Supplementary Note: Sequential replacements in a 92-residue minibinder against a Bacillota DNA-binding protein

The target was a DNA-binding protein from Bacillota; the sequence used may be one domain of it. All structures and binding outcomes described here were computed, and none has been measured.

Target sequence: MNLENTPDSIKKQYQALLDLMNKNPNSYSVSVTEAAKVLGMDVECLKAAAYQGRCPFAIGGDNGALTNRFTKIPKLAFWNFLNQNYTFQ

Starting design: SLKEEVVEILERLHRYVEEALEKMGLLPYGQDLLNSMAQFIESVKKGKKTKKDALDQYEEMRDHLTDFDFKKEDIKVMKEFLEEFKKLAERY

Computed backbone of the complex, before any changes:
Amino acid sequence: MNLENTPDSIKKQYQALLDLMNKNPNSYSVSVTEAAKVLGMDVECLKAAAYQGRCPFAIGGDNGALTNRFTKIPKLAFWNFLNQNYTFQ
Amino acid sequence: SLKEEVVEILERLHRYVEEALEKMGLLPYGQDLLNSMAQFIESVKKGKKTKKDALDQYEEMRDHLTDFDFKKEDIKVMKEFLEEFKKLAERY
């Protein structure tokens, strides 16, 4: 990231992402609460998006009976989502 | 001792979270959280953890519990255990 030409809000968000990625180096996931803070999103909105299959970095699911939901966010997927900007066309 | 009190409260929280996840049919999806808690407990027993480590563990557990839509009564109990642990960690 070129910090010289980057707006302050983006620098702050990027630093929050780095802090989160480094907070627990032995963990392969980030909590939905922590991810929502980095994104500036409501936690329940993020959970709902994950459950509906509309969140590209989160795995939303249930116990197989459409009750008792969970949300899992792989650290690598979250990192790639916020850092990857490949466009071939 | 303070270390023994930390171990006791965390073992109770671990058992409670495990049983709650099992009742929900979500135990496999919480295994990483449960393993992280067990590893921290063993490190405390070995004297390998600092005050900062304990406060960081509190935040990690608090935040990852929100990954599961636990029932209100279970969340209340988990929060009570978490707050007791936080108080111990602040004295660590």

In its modelled complex, the starting design met the target mainly through helices 2 and 3. At the end of helix 1, M24 made backbone H-bonds to the target's N63 and N68. On helix 2, L26 and Y29 lay against the target's F70, and D32 formed a salt bridge with K72. On helix 3, E59 paired with K23, D63 rested on T33 but close to the like-charged E34, H64 covered S29 to S31, T66 bonded to T33, and D67 bonded to the backbone of V32. In the loop that follows, F68 touched F70 and D69 paired with K47. Helix 4 lay away from the target. Each round below compares a variant with the template, the best design up to that point.

Round 1. The replacements were D56N/T66G, both on helix 3. D56 had no lasting contact, while T66 held the target's T33 through its side chain and K47 through its backbone. Effect on affinity, D56N/T66G: none expected, and the template was kept. N56 came only loosely near K23. G66 kept the backbone bond to K47 but lost the one to T33, and neighbouring D67 lost its contact with S31. The T33 bond may therefore contribute little, although an offsetting effect of D56N cannot be excluded.

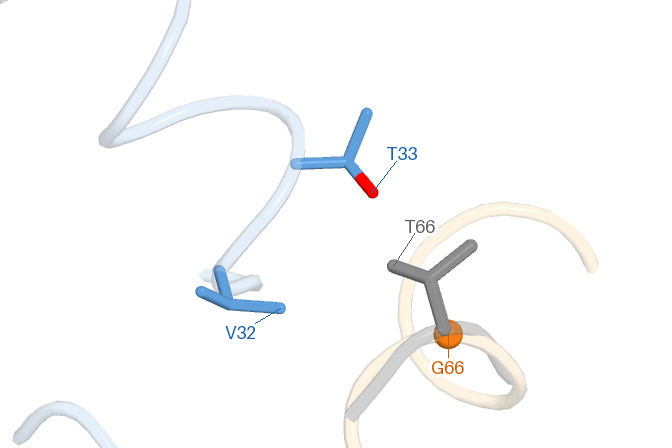
Close-up of the T66G replacement, with the old side chain in gray, the new one in orange and the target's V32 and T33 in blue. These views use one predicted model apiece and draw its polar contacts as dashes; the text counts only contacts that most of the models share.

Round 2. The set was D32T/E59D/E60F/D69N. D32, E59 and D69 formed salt bridges with the target's K72, K23 and K47 respectively, and E60 sat loosely near N24 and S27. Scored against the target, the variant showed a large predicted loss in affinity, and the template stayed. T32 touched nothing steadily, D59 only approached K23, and F60 lay on N24. N69 bonded to the backbone of T67 and R69 but no longer paired with K47. Weaker charge pairing with the three lysines is a likely contributor, though the four replacements cannot be separated.

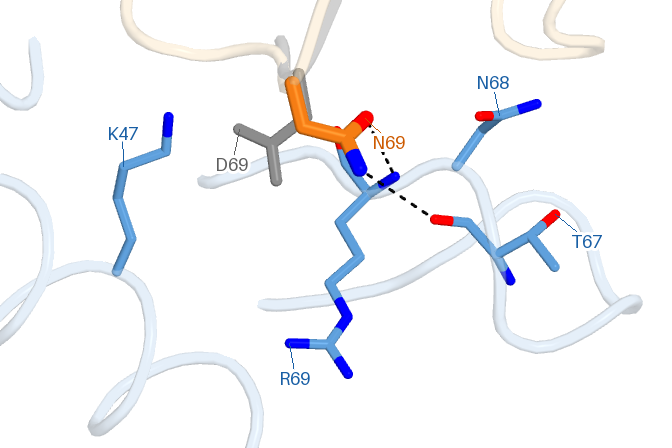
Close-up of the D69N replacement, with the target's K47, T67, N68 and R69.

Round 3. Q39I/E60S changed helix 2 and helix 3. Q39 had no steady partner, and E60 had only its loose approach to N24 and S27. Relative to the template, predicted target affinity was higher, by a clear margin, so both replacements were carried forward. I39 now rested on the target's N26, and S60 bonded to N24. D32 also turned from K72 to S27 and the backbone of Y28. A small hydroxyl side chain probably suits the polar N24, but the two replacements were not tested apart.

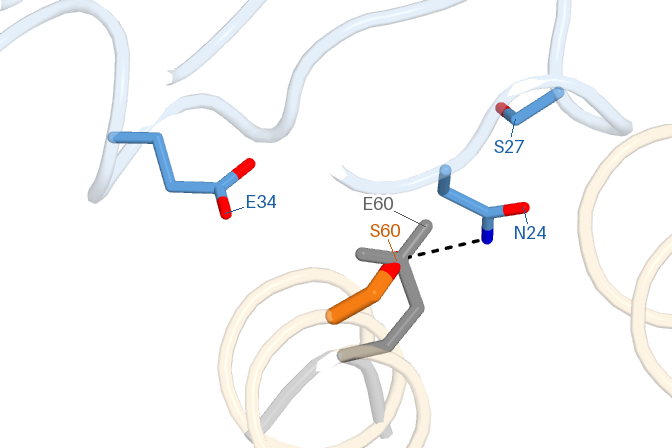
Close-up of the E60S replacement, with the target's N24, S27 and E34.

Round 4. The replacements were D32Q/E59A/D67E/D69P. In the new template D32 bonded to the target's S27, S29 and the backbone of Y28; E59 and D69 held K23 and K47; and D67 bonded to V32 and T71. The interaction between the target and this variant was predicted to suffer badly, and the template stayed. The complex could not be modelled reliably, so no new contacts can be described. Alanine and proline carry no charge to pair with K23 and K47, which may be part of the reason.

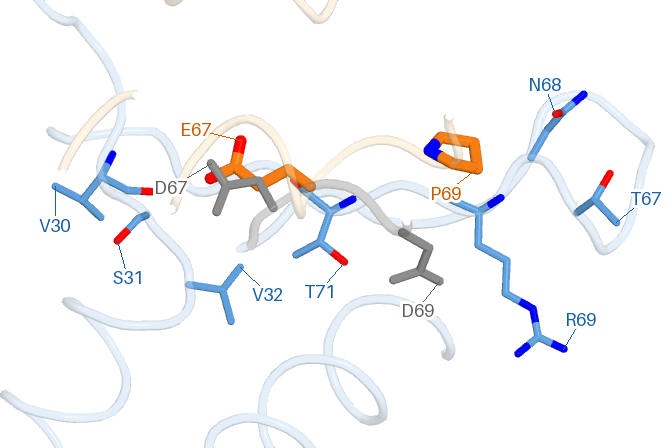
Close-up of the D67E and D69P replacements, with the target's V30, S31, V32, T67, N68, R69 and T71.

Round 5. The set was S43Q/A54V/D56N/K71P. Of the four original residues, only D56 touched the target, lying against K23. With these replacements in place, the binder's affinity for the target was predicted to rise clearly, and all four were carried forward. Q43 gained an H-bond to the target's N26, and N56 stayed against K23. V54 and P71 made no contact. The longer amide side chain at position 43 plausibly helped by reaching N26; any share due to the other three is unknown.

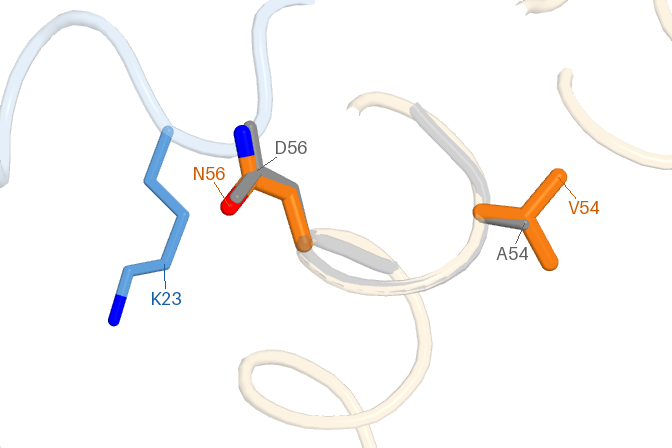
Close-up of the D56N and A54V replacements, with the target's K23.

Round 6. D32F/D67S/F68H/D69H altered four contact residues: D32 at the target's S27 to S29, D67 at S31, V32 and T71, F68 at F70, and D69 at K47 and R69. With these made, the binder was expected to bind the target much worse, and the template stayed. No dependable arrangement of the complex emerged, so the contacts cannot be compared. One plausible cost is the loss of polar and acidic groups from a polar, partly basic surface.

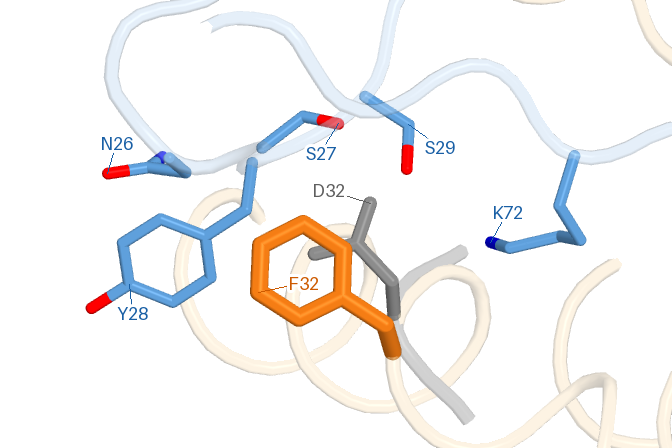
Close-up of the D32F replacement, laid onto the earlier design's pose, with the target's N26, S27, Y28, S29 and K72.

Round 7. The replacements were Y29F/Q43K/Q57K/S60D. Y29 lay on the target's F70 and bonded to K72 through its backbone, Q43 and S60 bonded to N26 and N24, and Q57 sat loosely near N24. The predicted effect on affinity was strongly detrimental, and the template stayed. F29 kept both contacts of Y29, whereas K43 and K57 reached nothing steadily. D60 still bonded to N24 but now lay near the like-charged E34, and D32 swung back from S27 and Y28 to K72. Repulsion between D60 and E34 may have contributed.

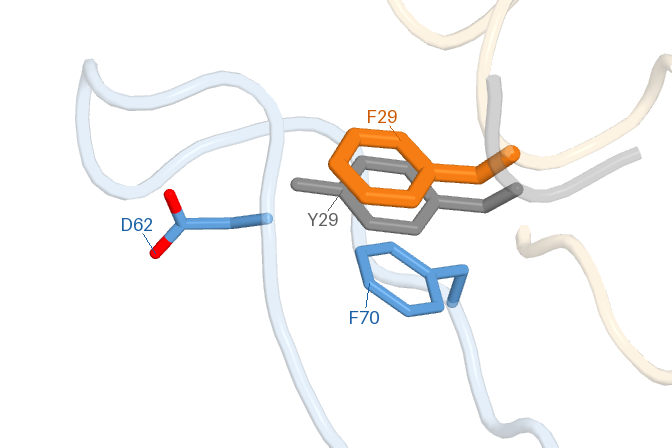
Close-up of the Y29F replacement, with the target's D62 and F70.

Round 8. D32Y/D69T replaced two acids, one bonded to the target's S27, S29 and Y28, the other paired with K47 and resting on R69. Scored against the target, this variant showed a large predicted loss in affinity, and the template stayed. Y32 lay on S29 and K72, and T69 kept its hold on R69 without the salt bridge to K47. The binder's S36 lost N26 and S27, while N56 and E59 gained contacts with K23. The bulkier tyrosine may have disturbed the fit around S27, and the lost charge pair may also have counted.

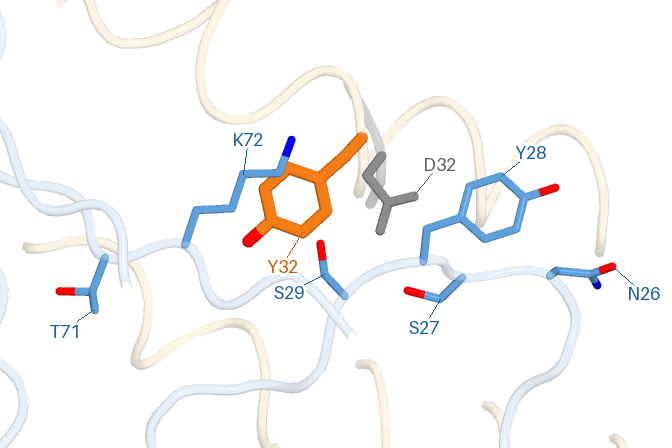
Close-up of the D32Y replacement, with the target's N26, S27, Y28, S29, T71 and K72.

Round 9. The set was L26P/I39V/D63Q/D67N. L26 covered the target's N63, N68 and F70, I39 touched N26, D63 lay on T33 and E34, and D67 bonded to V32 and T71. Versus the template, predicted affinity was far lower, and the template stayed. The model gave no trustworthy pose. Proline is smaller than leucine and would probably cover F70 less well, but nothing here isolates that effect.

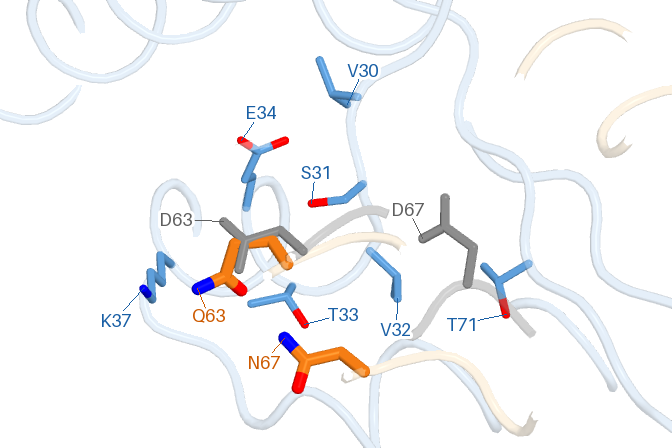
Close-up of the D67N and D63Q replacements, laid onto the earlier design's pose, with the target's V30, S31, V32, T33, E34, K37 and T71.

Round 10. M24F/T66I changed the residue bonded through its backbone to the target's N63 and N68, and the threonine bonded to T33 and K47. The interaction was predicted to suffer, plainly though not drastically, and the template stayed. F24 kept N63 but lost its bond to N68, while I66 kept only the backbone bond to K47. Glycine at position 66 lost the same T33 bond in round 1 without a predicted penalty, so isoleucine's bulk, or M24F, is a likelier cause than the missing bond alone.

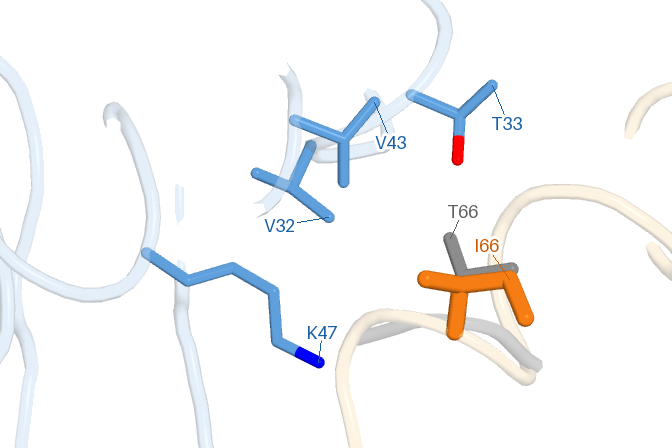
Close-up of the T66I replacement, with the target's V32, T33, V43 and K47.

Round 11. L26F/D63E enlarged two side chains, one over the target's N63, N68 and F70, the other beside T33 and E34. Carrying these, the binder was predicted to lose much of its affinity for the target, and the template stayed. Yet F26 also touched D62 and R69, and E63 gained a salt bridge with K37. M24 lost its backbone bond to N68. The contacts do not account for so large a fall; the added bulk may have strained the fit.

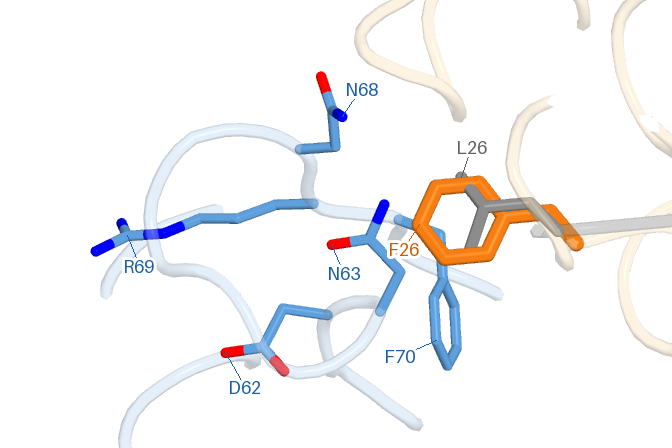
Close-up of the L26F replacement, with the target's D62, N63, N68, R69 and F70.

Round 12. The replacements were Y29S/S36D. Y29 covered the target's F70 and bonded to K72 through its backbone, and S36 rested on N26 and S27. With both made, the binder was expected to bind worse, by a plain margin, and the template stayed. S29 kept both of the tyrosine's partners, but D36 lost its own, and D32 left S27 and Y28 for K72. Serine offers far less surface to F70 than tyrosine, a probable weakness alongside the losses around S27.

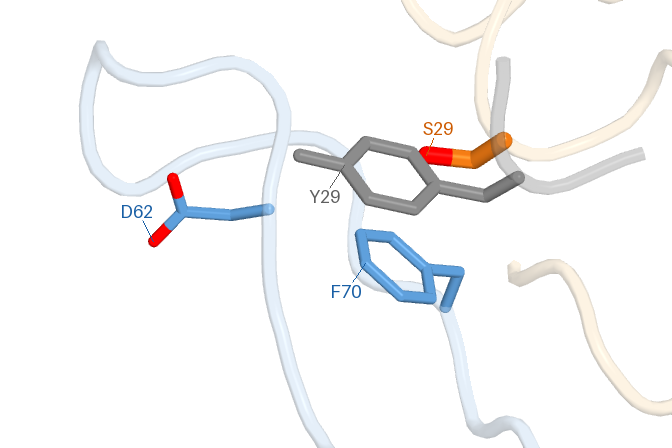
Close-up of the Y29S replacement, with the target's D62 and F70.

Round 13. The set was L26I/S36N/E59D/D63W. L26 covered the target's N63, N68 and F70, S36 touched N26 and S27, E59 paired with K23, and D63 lay on T33 and E34. The predicted effect on affinity was detrimental, to a plain degree, and the template stayed. I26 lost N68, and N36 only approached N26. D59 still paired with K23 but sat close to E34, while W63 stayed on T33 and E34. D32 turned from S27 to K72. Several small losses may have added up.

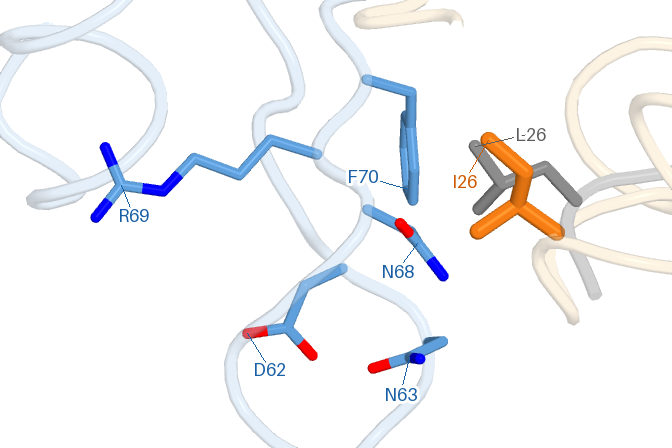
Close-up of the L26I replacement, with the target's D62, N63, N68, R69 and F70.

Round 14. Y29L/D32N/Q43T/D67N touched four positions: Y29 at the target's F70 and K72, D32 at S27 to S29, Q43 at N26, and D67 at S31, V32 and T71. Scored against the target, the variant showed a severe predicted loss in affinity, and the template stayed. Its placement on the target was too uncertain to read contacts from. Leucine lacks the aromatic ring that faced F70, one possible factor among four.

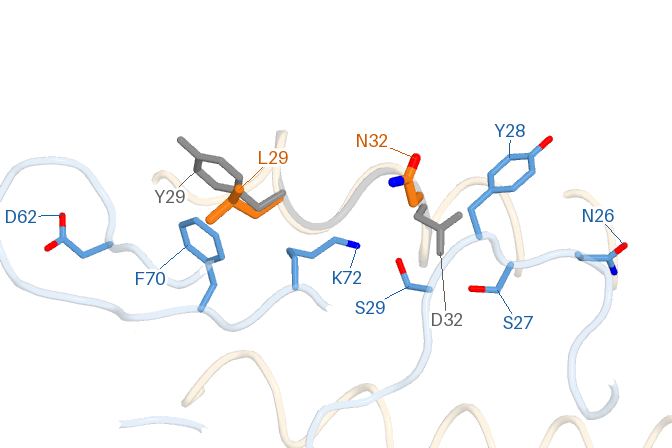
Close-up of the D32N and Y29L replacements, laid onto the earlier design's pose, with the target's N26, S27, Y28, S29, D62, F70 and K72.

Round 15. The replacements were L26E/E59P. L26 lay over the target's N63, N68 and F70, and E59 paired with K23. Versus the template, affinity was predicted to be much lower, and the template stayed. Again no reliable pose was obtained. A charged glutamate is a poor match for the hydrophobic F70, and proline cannot pair with K23; either could have contributed.

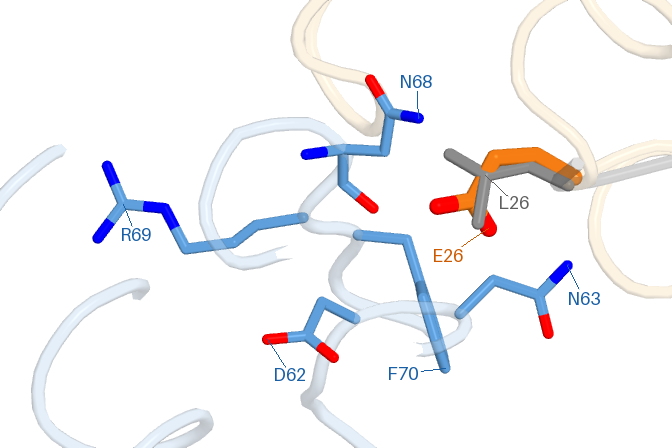
Close-up of the L26E replacement, with the target's D62, N63, N68, R69 and F70.

Round 16. L26P/D63N replaced the leucine over the target's N63, N68 and F70 and the aspartate beside T33 and E34. The modelled interaction suffered heavily, and the template stayed. P26 made no lasting contact. N63 kept T33 and E34 and added an H-bond to E34. Elsewhere, the binder's Y29 moved from F70 to the target's Y28, and T66 lost T33. Loss of leucine's hydrophobic cover is the likeliest reason, since N63 kept its contacts.

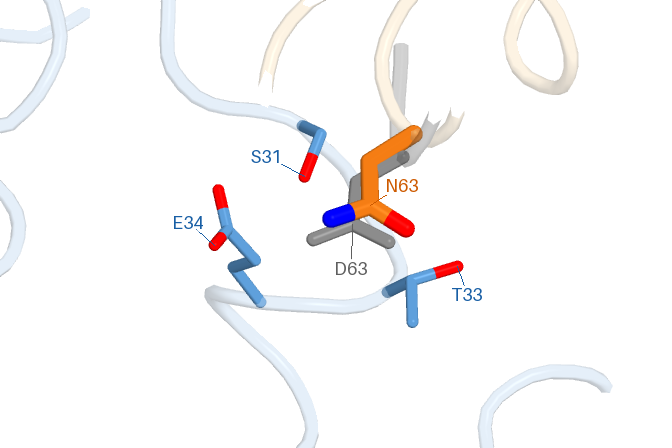
Close-up of the D63N replacement, with the target's S31, T33 and E34.

Round 17. E19D/E80K changed helix 1 and helix 4 at positions without target contacts. With these replacements, the binder's affinity was predicted to hold steady, and the template was kept. Neither new residue touched the target, which probably explains the lack of effect.

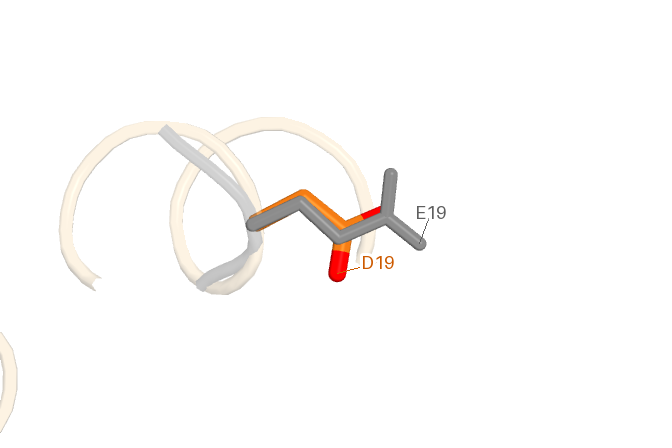
Close-up of the E19D replacement, with no target residue close enough to be drawn.

Round 18. The set was Y29L/D32E/Q43M/H64F. Y29 met the target's F70 and K72, D32 met S27 to S29, Q43 bonded to N26, and H64 covered S29 to S31. With these made, the binder was expected to bind far worse, and the template stayed. L29 kept F70 but lost the backbone bond to K72. E32 held its old partners and added a salt bridge with K72, and F64 matched H64. M43 lost N26, S36 lost N26 and S27, and N56 lost K23. Methionine's lack of an amide to bond N26 may explain part of the fall.

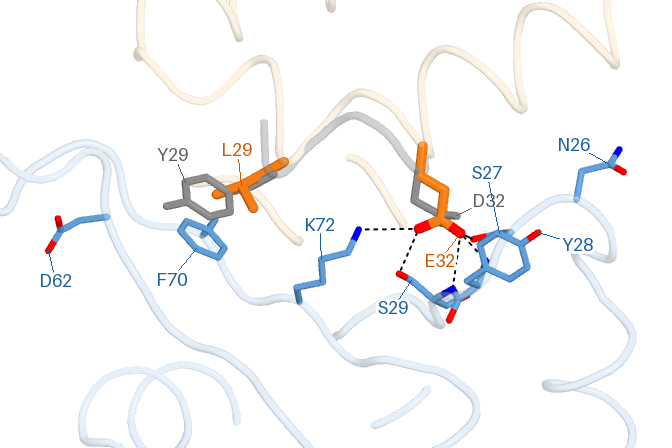
Close-up of the D32E and Y29L replacements, with the target's N26, S27, Y28, S29, D62, F70 and K72.

Round 19. The replacements were M24N/I39L/Q57S/H64T. M24 bonded through its backbone to the target's N63 and N68, I39 lay on N26, Q57 sat loosely near N24, and H64 covered S29 to S31. The predicted effect on affinity was strongly detrimental, and the template stayed. N24 lost its bond to N68, L39 kept N26, S57 lost N24, and T64 only grazed S31. S60 also lost its H-bond to N24. Threonine is smaller than histidine and probably covers the S29 to S31 stretch less well.

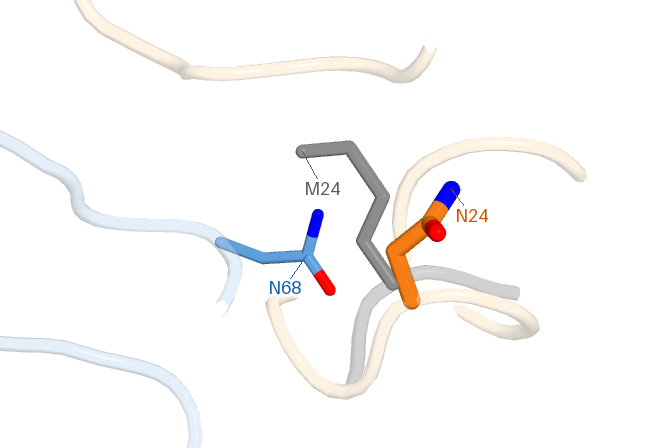
Close-up of the M24N replacement, with the target's N68.

The best design overall was therefore the round 5 variant, which carries Q39I/E60S/S43Q/A54V/D56N/K71P relative to the start. Its affinity was predicted to be far higher than that of the starting design, with a confidently modelled interface.

Final design: SLKEEVVEILERLHRYVEEALEKMGLLPYGQDLLNSMAIFIEQVKKGKKTKKDVLNQYESMRDHLTDFDFPKEDIKVMKEFLEEFKKLAERY

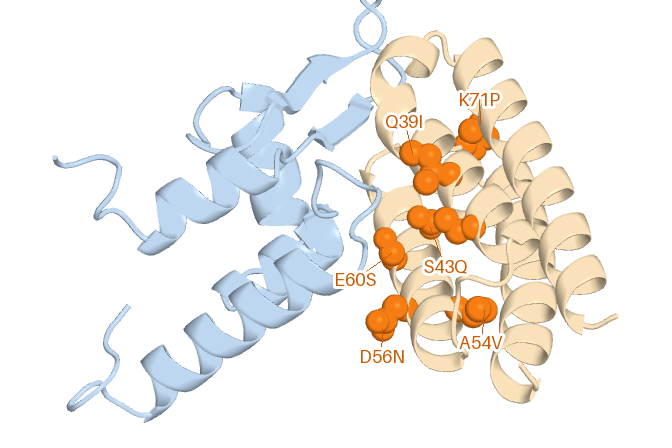
The whole final complex, with the target in pale blue, the binder in pale orange and the side chains that differ from the start as orange spheres.

What this target wants from a binder, as far as the predictions show, is a hydrophobic patch framed by well-placed polar and acidic groups. The predictions favor leucine at position 26 and tyrosine at 29, both facing the target's F70. Proline, glutamate, isoleucine and phenylalanine at 26 all appeared in losing sets, as did phenylalanine, serine and leucine at 29.

They also favor keeping the acids: E59 for K23, D69 for K47, D32 for the S27 to S29 loop, and D67 for V32 and T71. Every replacement tried at these positions came in a losing set, even glutamate at 32, which kept its contacts. D63 is best retained too, despite its closeness to E34, though no test isolated it.

Around N24 and N26, small or polar side chains that fit closely looked best: S60 and Q43 came in with gains, as did the hydrophobic I39. Phenylalanine or aspartate at 60, and lysine, threonine or methionine at 43, fell in losing sets. S36 and H64 also seem worth keeping. Position 66 tolerated glycine but may not accept isoleucine, and positions 19 and 80, away from the target, appeared free to vary. Because most replacements were tested in groups, these preferences are best confirmed one residue at a time.